User: The target is an HTH crp-type domain-containing protein from Streptomycetaceae, possibly just one domain of it.

Target sequence: MSSSYVPGPPTEAPVTISRDVLRLLALVDVSTAGRRVLDQLLYLSDPETGTAEISQNEMARELGASKPTVNRGFKELRECGLAWGLEDGRYQLHPLLTGGAVSSPMAVPEIKAANPESFTEQRRARFAAQVANLSATG

Starting minibinder, 85 residues: MPVRLIVYIRAERPEDGETEDYEFSATFADEDAAEAAVAQANADAGEDPDEAWDKLLLSLDPALTDQIDWDNVDYFPRRLEIRPA

Predicted starting complex, target first:
Amino acid sequence: MSSSYVPGPPTEAPVTISRDVLRLLALVDVSTAGRRVLDQLLYLSDPETGTAEISQNEMARELGASKPTVNRGFKELRECGLAWGLEDGRYQLHPLLTGGAVSSPMAVPEIKAANPESFTEQRRARFAAQVANLSATG
Amino acid sequence: MPVRLIVYIRAERPEDGETEDYEFSATFADEDAAEAAVAQANADAGEDPDEAWDKLLLSLDPALTDQIDWDNVDYFPRRLEIRPA
């Protein structure tokens, strides 16, 4: 039996995300690790610039995840267009997530979405195929 | 007979494409044990099947995961082999 959690009153300003963005986020091809990294980046983000300062080692500690897992999460966010690195330990979030805040002028980047019906099975099949392919070339 | 499971990864800097290769490896009692370690990484990934590679690397060489400059790279598995130890 798990204990319940009752949060105290909020002490920080909310992060606001539109319904359209939430629907899009449900369809992007990112793992649980990628979503947890994204949530933490949103929490850390500077509302003036849309950037978050955190190293991947610090993110691993914050999420209780391994460094390779966090690295893959960051890679997934960059590949789908939701967040990308600017320099060591500093990341830009997509302007749709930040309400338009960016560290420098940019064109609105494209965000890539996935087909939800085959999402998990495609990922499992991908690992098995990758193991077979990498073993066969050896 | 004892075997060595080796996973070769490439760490690539996204901004300029420069790369560095790493070998994650461990010795197992036999080929079945090494294959079981791969299967265990898949099982440990749970609902995030892409985490299977992450789990495998950590199980093979946790010390090496501390040496990679994760902030500046993306990693890719390149090759997996099982060979006599």

How does this design sit on the target?

Advisor: Every structure and binding effect here is computed, not measured. The binder's Asp48, Asp50 and Asp54, in or just before its second helix, face target Arg72 and neighboring arginines, while its Trp53 lies against target Phe127, Val131 and Leu134. The binder's third helix, the following loop and its third strand run past target Gln56 and the helix spanning Lys67 to Arg78. This design is the first incumbent, the best so far, against which a variant is judged.

User: What does mutating the binder's Asp71 to Trp do?

Advisor: This loop aspartate rests against target Ser55 and Gln56, hydrogen bonding to the Gln56 backbone and to target Tyr91. The mutation is disfavored by the calculation. No reliable bound arrangement emerges, probably because a bulky indole cannot replace a small hydrogen bond acceptor.

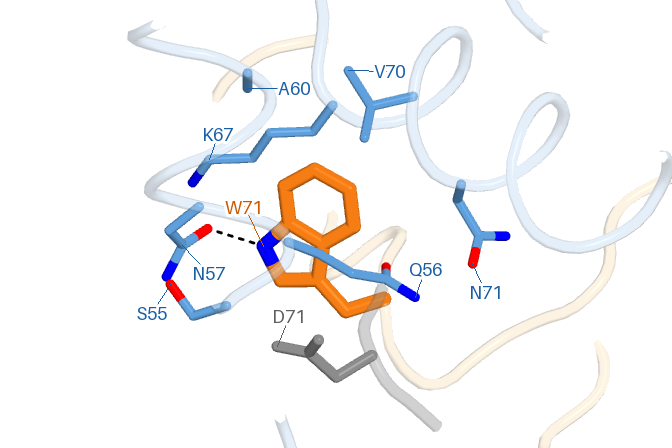
Binder Asp71 to Trp, with the old side chain gray, the new one orange, and target residues including Ser55, Gln56 and Asn57 blue. These views use one predicted model apiece and draw its polar contacts as dashes; the text goes by what most predictions agree on, which may be fewer bonds.

User: And binder Asp74 to Gly?

Advisor: Asp74, in the third strand, touches target Lys75 and forms a salt bridge with target Arg78. The variant is predicted to bind more weakly, and its placement is uncertain. Glycine removes the charge and may also loosen the strand.

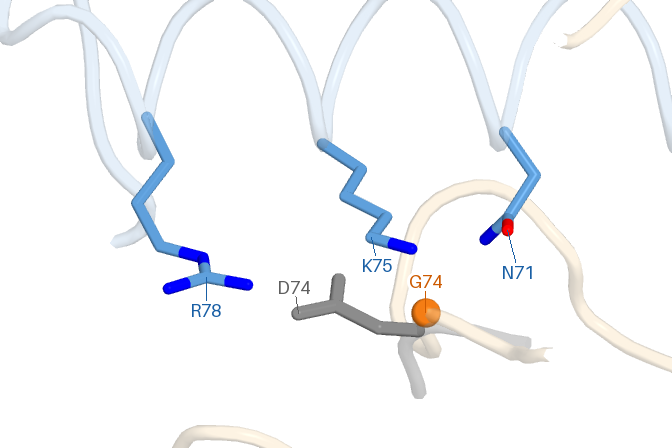
Binder Asp74 to Gly, overlaid on the incumbent's pose beside target Asn71, Lys75 and Arg78.

User: What about Asp54 to Val, Asp71 to Thr and Val73 to Ser together?

Advisor: Binder Asp54 contacts target Pro68, hydrogen bonds to Thr69 and pairs with Arg72. Binder Asp71 holds target Gln56 and Tyr91, and the backbone of binder Val73, in the third strand, bonds to target Asn71. The combination underperforms in silico, without a dependable pose. Losing the carboxylates is a plausible cause, though no mutation is isolated.

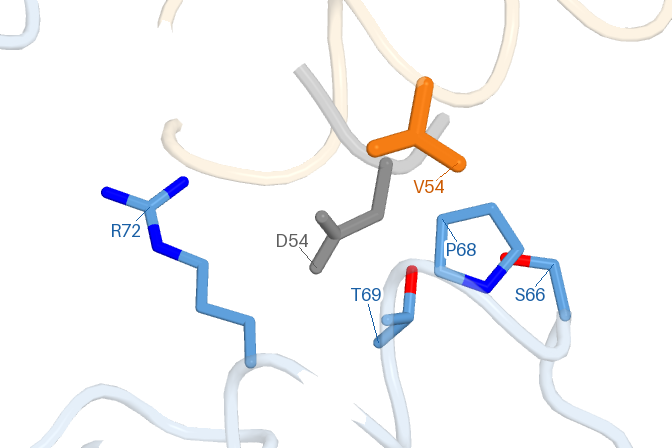
Binder Asp54 to Val, with target Ser66, Pro68, Thr69 and Arg72.

User: How do Asp66 to Gly, Trp70 to Tyr and Asp74 to Ile fare?

Advisor: Binder Asp66, in the third helix, pairs with target Lys67, as Asp74 does with target Arg78. The binder's loop residue Trp70 nestles among target Gln56, Lys67, Pro68 and Asn71. The predicted effect is negative. The complex is poorly defined, perhaps because salt bridges disappear while the aromatic ring shrinks.

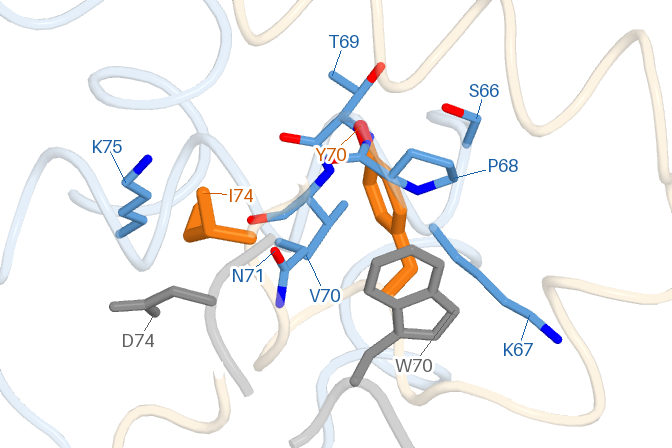
Binder Trp70 to Tyr and Asp74 to Ile, overlaid on the incumbent's pose near target Lys67, Pro68, Asn71 and Lys75.

User: And Asp48 to Ala, Asp54 to Gln and Val73 to Leu?

Advisor: The binder's loop residue Asp48 hydrogen bonds to target Ser31 and the Ala33 backbone, and pairs with Arg72 and Arg123. Binder Asp54 shares Arg72, while Val73 makes its backbone bond to target Asn71. This variant is less likely to bind, by the model. It finds no convincing position, possibly because less negative charge faces the arginines.

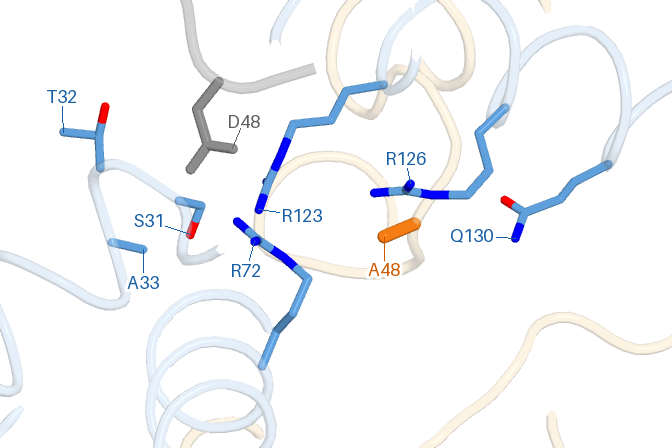
Binder Asp48 to Ala, overlaid on the incumbent's pose near target Ser31, Ala33, Arg72 and Arg123.

User: What happens with Pro14 to Ile, Ala63 to Glu and Thr65 to Gly?

Advisor: Binder Pro14, in a loop, touches target Arg78. In the binder's third helix, Ala63 has no lasting contact and Thr65 meets target Pro68. The variant is favored by the calculation and becomes the incumbent. Ile14 still touches Arg78, while Glu63 and Gly65 have no consistent target partner. Binder Asp54 gains a bond to the target's Thr69 backbone, but some packing against target Phe127 disappears. These contacts do not clearly explain the gain.

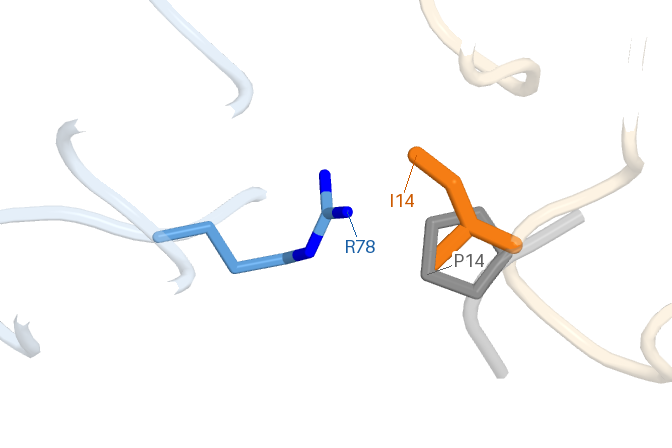
Binder Pro14 to Ile, beside target Arg78.

User: What about Asp66 to Tyr, Trp70 to Ser and Asp74 to Gln?

Advisor: The binder's aspartates pair with target Lys67 and Arg78, and its tryptophan covers the patch around target Pro68. The predicted effect is strongly negative. No trustworthy pose remains, which would fit losing both charge pairing and a broad packing surface.

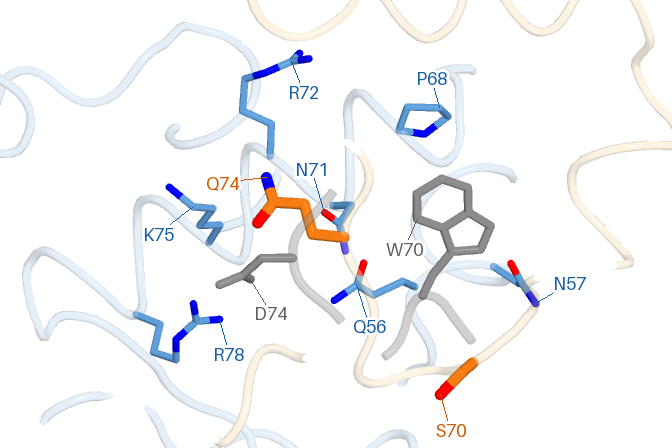
Binder Trp70 to Ser and Asp74 to Gln, overlaid on the incumbent's pose near target Gln56, Pro68, Lys75 and Arg78.

User: And Asp50 to Glu with Asp66 to Leu?

Advisor: Binder Asp50 forms a salt bridge with target Arg72, and Asp66 with target Lys67. The pair is predicted to bind much more weakly, with no settled placement. Glutamate keeps the charge but reaches farther, whereas leucine removes it, so either could disturb the pairing.

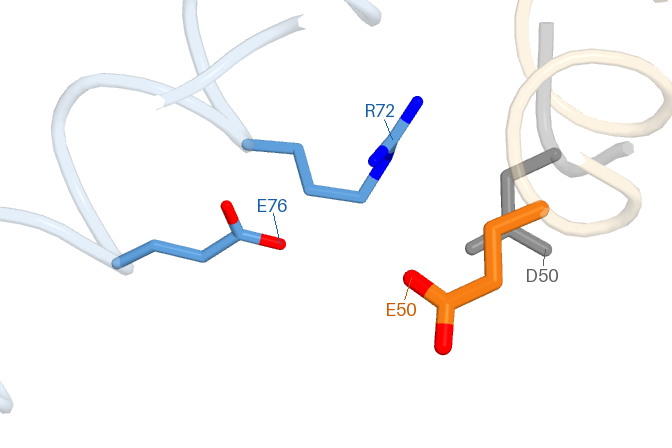
Binder Asp50 to Glu, with target Arg72 and Glu76.

User: How about Glu51 to Val with Asp71 to Ser?

Advisor: Binder Glu51, in the second helix, only grazes target Thr69, while Asp71 bonds to target Gln56 and Tyr91. The variant is heavily disfavored by the calculation, and its contacts cannot be read reliably. Variants with Trp, Thr and Ser at binder position 71 all lose, suggesting that the carboxylate matters, although only Trp is tested alone.

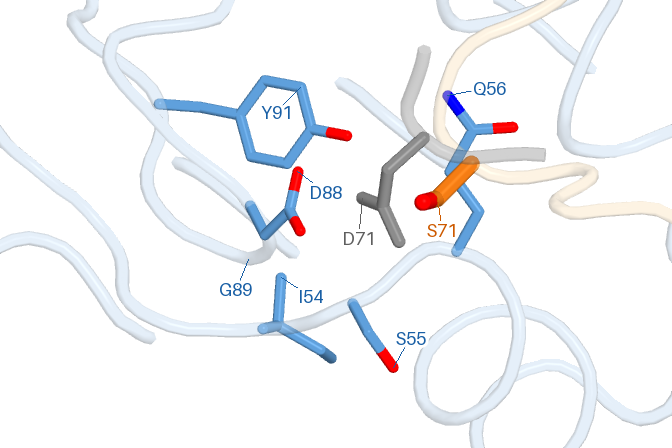
Binder Asp71 to Ser, overlaid on the incumbent's pose near target Ser55, Gln56 and Tyr91.

User: What does Asp66 to Leu do by itself?

Advisor: Binder Asp66 engages the target through its salt bridge to Lys67. With leucine there, the design is far less likely to bind, by the model, and lacks a credible pose. That charge pair therefore seems important. This mutation could also account for the earlier loss alongside Asp50 to Glu, whose own effect stays unknown.

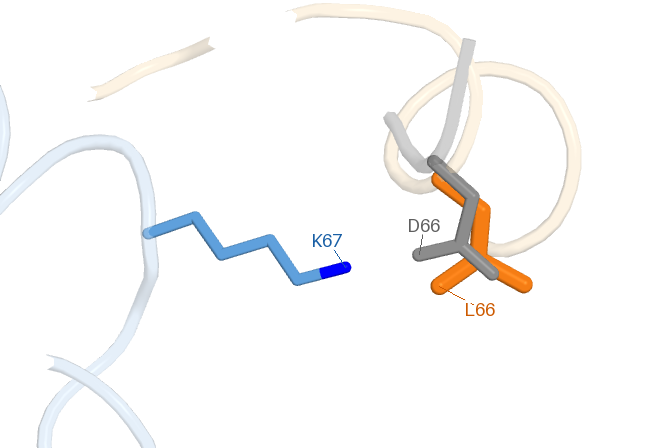
Binder Asp66 to Leu, overlaid on the incumbent's pose beside target Lys67.

User: And Leu58 to Glu?

Advisor: Leu58, in the binder's second helix, leans on target Ser66. The variant is predicted to bind much more tightly and becomes the incumbent. Glu58 keeps that contact and adds a hydrogen bond to the backbone of target Lys67. A carboxylate probably suits this spot because the start of a helix exposes backbone NH groups, and the lysine offers positive charge nearby.

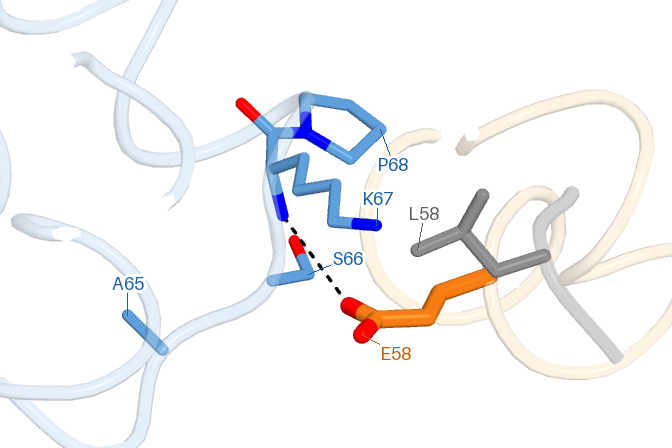
Binder Leu58 to Glu, with target Ala65, Ser66, Lys67 and Pro68.

User: What about Lys55 to Asn with Leu57 to Val?

Advisor: In the same binder helix, Lys55 brushes target Ser66 and Leu57 sits against target Pro68. The predicted effect is positive, and both mutations join the incumbent. Asn55 lightly touches target Ser66 and Thr69, and Val57 stays against Pro68, although binder Glu58 loses its backbone bond. Removing a positive charge near a basic surface may help, but neither mutation can be credited separately.

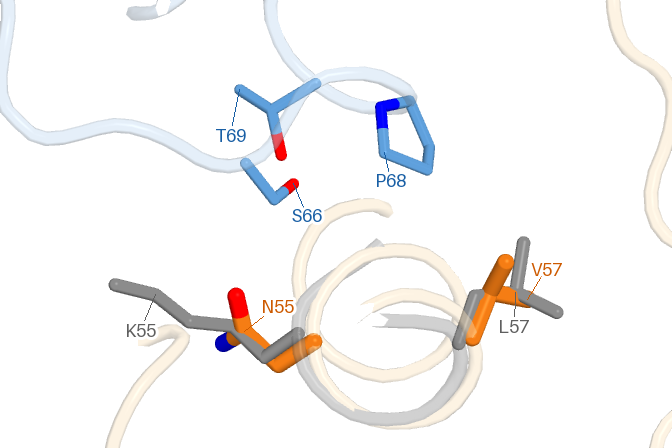
Binder Leu57 to Val and Lys55 to Asn, with the old binder overlaid on the new pose near target Ser66, Pro68 and Thr69.

User: How do Asn42 to Lys and Trp70 to Ala fare?

Advisor: Binder Asn42, in the first helix, touches target Phe127, and Trp70 spans target Gln56, Lys67, Pro68 and Asn71. The variant underperforms badly in silico. Lys42 makes no stable contact. Ala70 keeps the backbone hydrogen bonds to Gln56 and Asn71 but packs against Gln56 alone, suggesting that those bonds cannot make up for the lost packing.

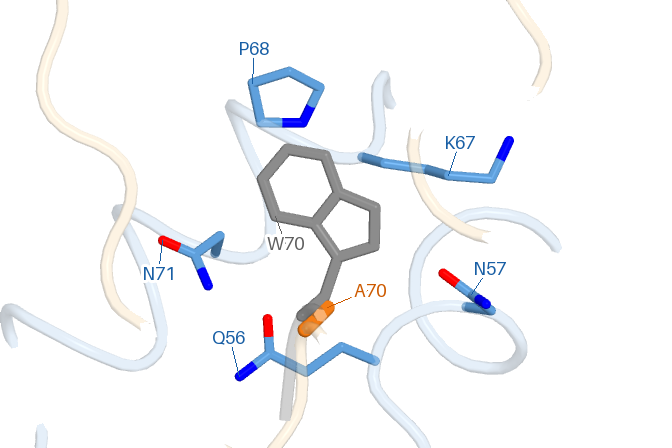
Binder Trp70 to Ala, with target Gln56, Lys67, Pro68 and Asn71.

User: And Pro49 to Glu with Trp70 to Tyr?

Advisor: Binder Pro49 begins the second helix and touches target Arg124, while Trp70 occupies its patch around target Pro68. This pair is strongly disfavored by the calculation. Tyr70 retains the tryptophan's partners, but Glu49 loses touch with the target, and binder Val57 and Glu58 come away from Pro68. The smaller ring, an altered helix start, or both may be responsible.

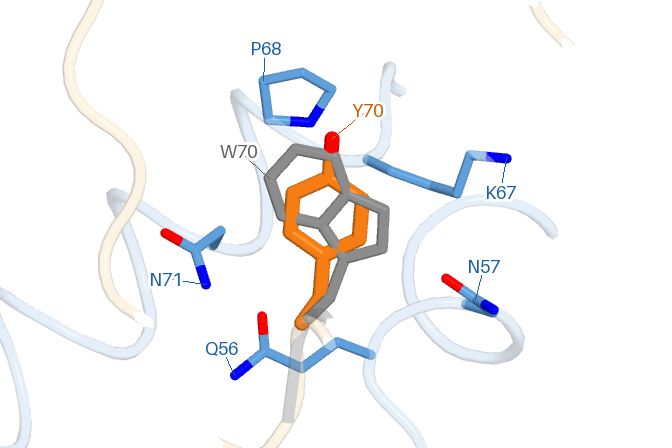
Binder Trp70 to Tyr, with target Gln56, Lys67, Pro68 and Asn71.

User: What about Asp50 to Trp, Asp71 to Thr and Val73 to Asn?

Advisor: In the incumbent, Asp50 pairs with target Arg72 and Arg123, Asp71 bonds to target Gln56 and Tyr91, and the Val73 backbone meets target Asn71. Predicted binding is far weaker, with no well-defined complex. Stripping carboxylates from separate parts of the interface is the likeliest explanation.

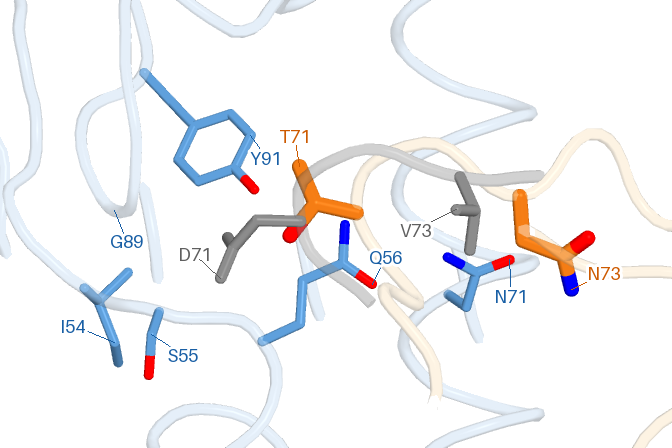
Binder Asp71 to Thr and Val73 to Asn, overlaid on the incumbent's pose near target Gln56, Asn71 and Tyr91.

User: And Ile14 to Asp, Glu51 to Tyr and Val73 to His?

Advisor: Binder Ile14 touches target Arg78, Glu51 skims target Thr69 and Arg72, and Val73 has its backbone bond to target Asn71. The variant underperforms in silico, so the incumbent stays. Asp14 forms a salt bridge with Arg78, Tyr51 lies against Thr69 and Arg72, and His73 keeps the backbone bond. However, the binder shifts, losing some packing against target Pro68, Gln130 and Leu134, which may outweigh the local gains.

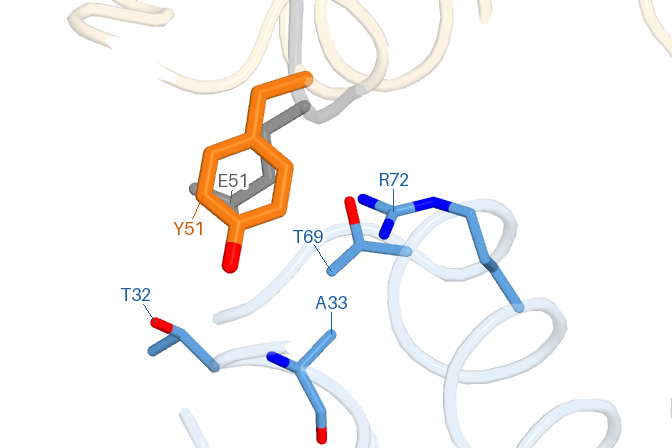
Binder Glu51 to Tyr, with target Thr32, Ala33, Thr69 and Arg72.

User: Which design is best overall?

Advisor: The best is the incumbent: MPVRLIVYIRAERIEDGETEDYEFSATFADEDAAEAAVAQANADAGEDPDEAWDNLVESLDPELGDQIDWDNVDYFPRRLEIRPA

It carries Pro14 to Ile, Lys55 to Asn, Leu57 to Val, Leu58 to Glu, Ala63 to Glu and Thr65 to Gly, and is predicted to bind far more tightly than the start. Its interface is modelled with confidence, with binder Glu58 forming a salt bridge to target Lys67.

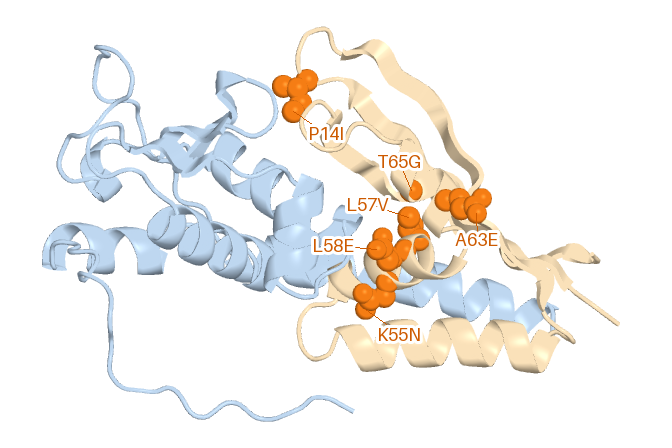
The whole final complex, with the target pale blue, the binder pale orange, and side chains that differ from the start as orange spheres.

User: What does this target want from a binder?

Advisor: The predictions favor acidic side chains facing its basic and polar surface. Single mutations give the clearest support: binder Glu58 and Asp66 at target Lys67, binder Asp71 at target Gln56 and Tyr91, and binder Asp74 at target Arg78. Combined mutations suggest also keeping binder Asp48, Asp50 and Asp54 around target Arg72, and the large ring of binder Trp70 against target Pro68. Binder Trp53 supplies aromatic packing against target Phe127, though no variant tests it.

The predictions argue against neutralizing those carboxylates, shrinking Trp70, or adding local contacts at the expense of packing elsewhere.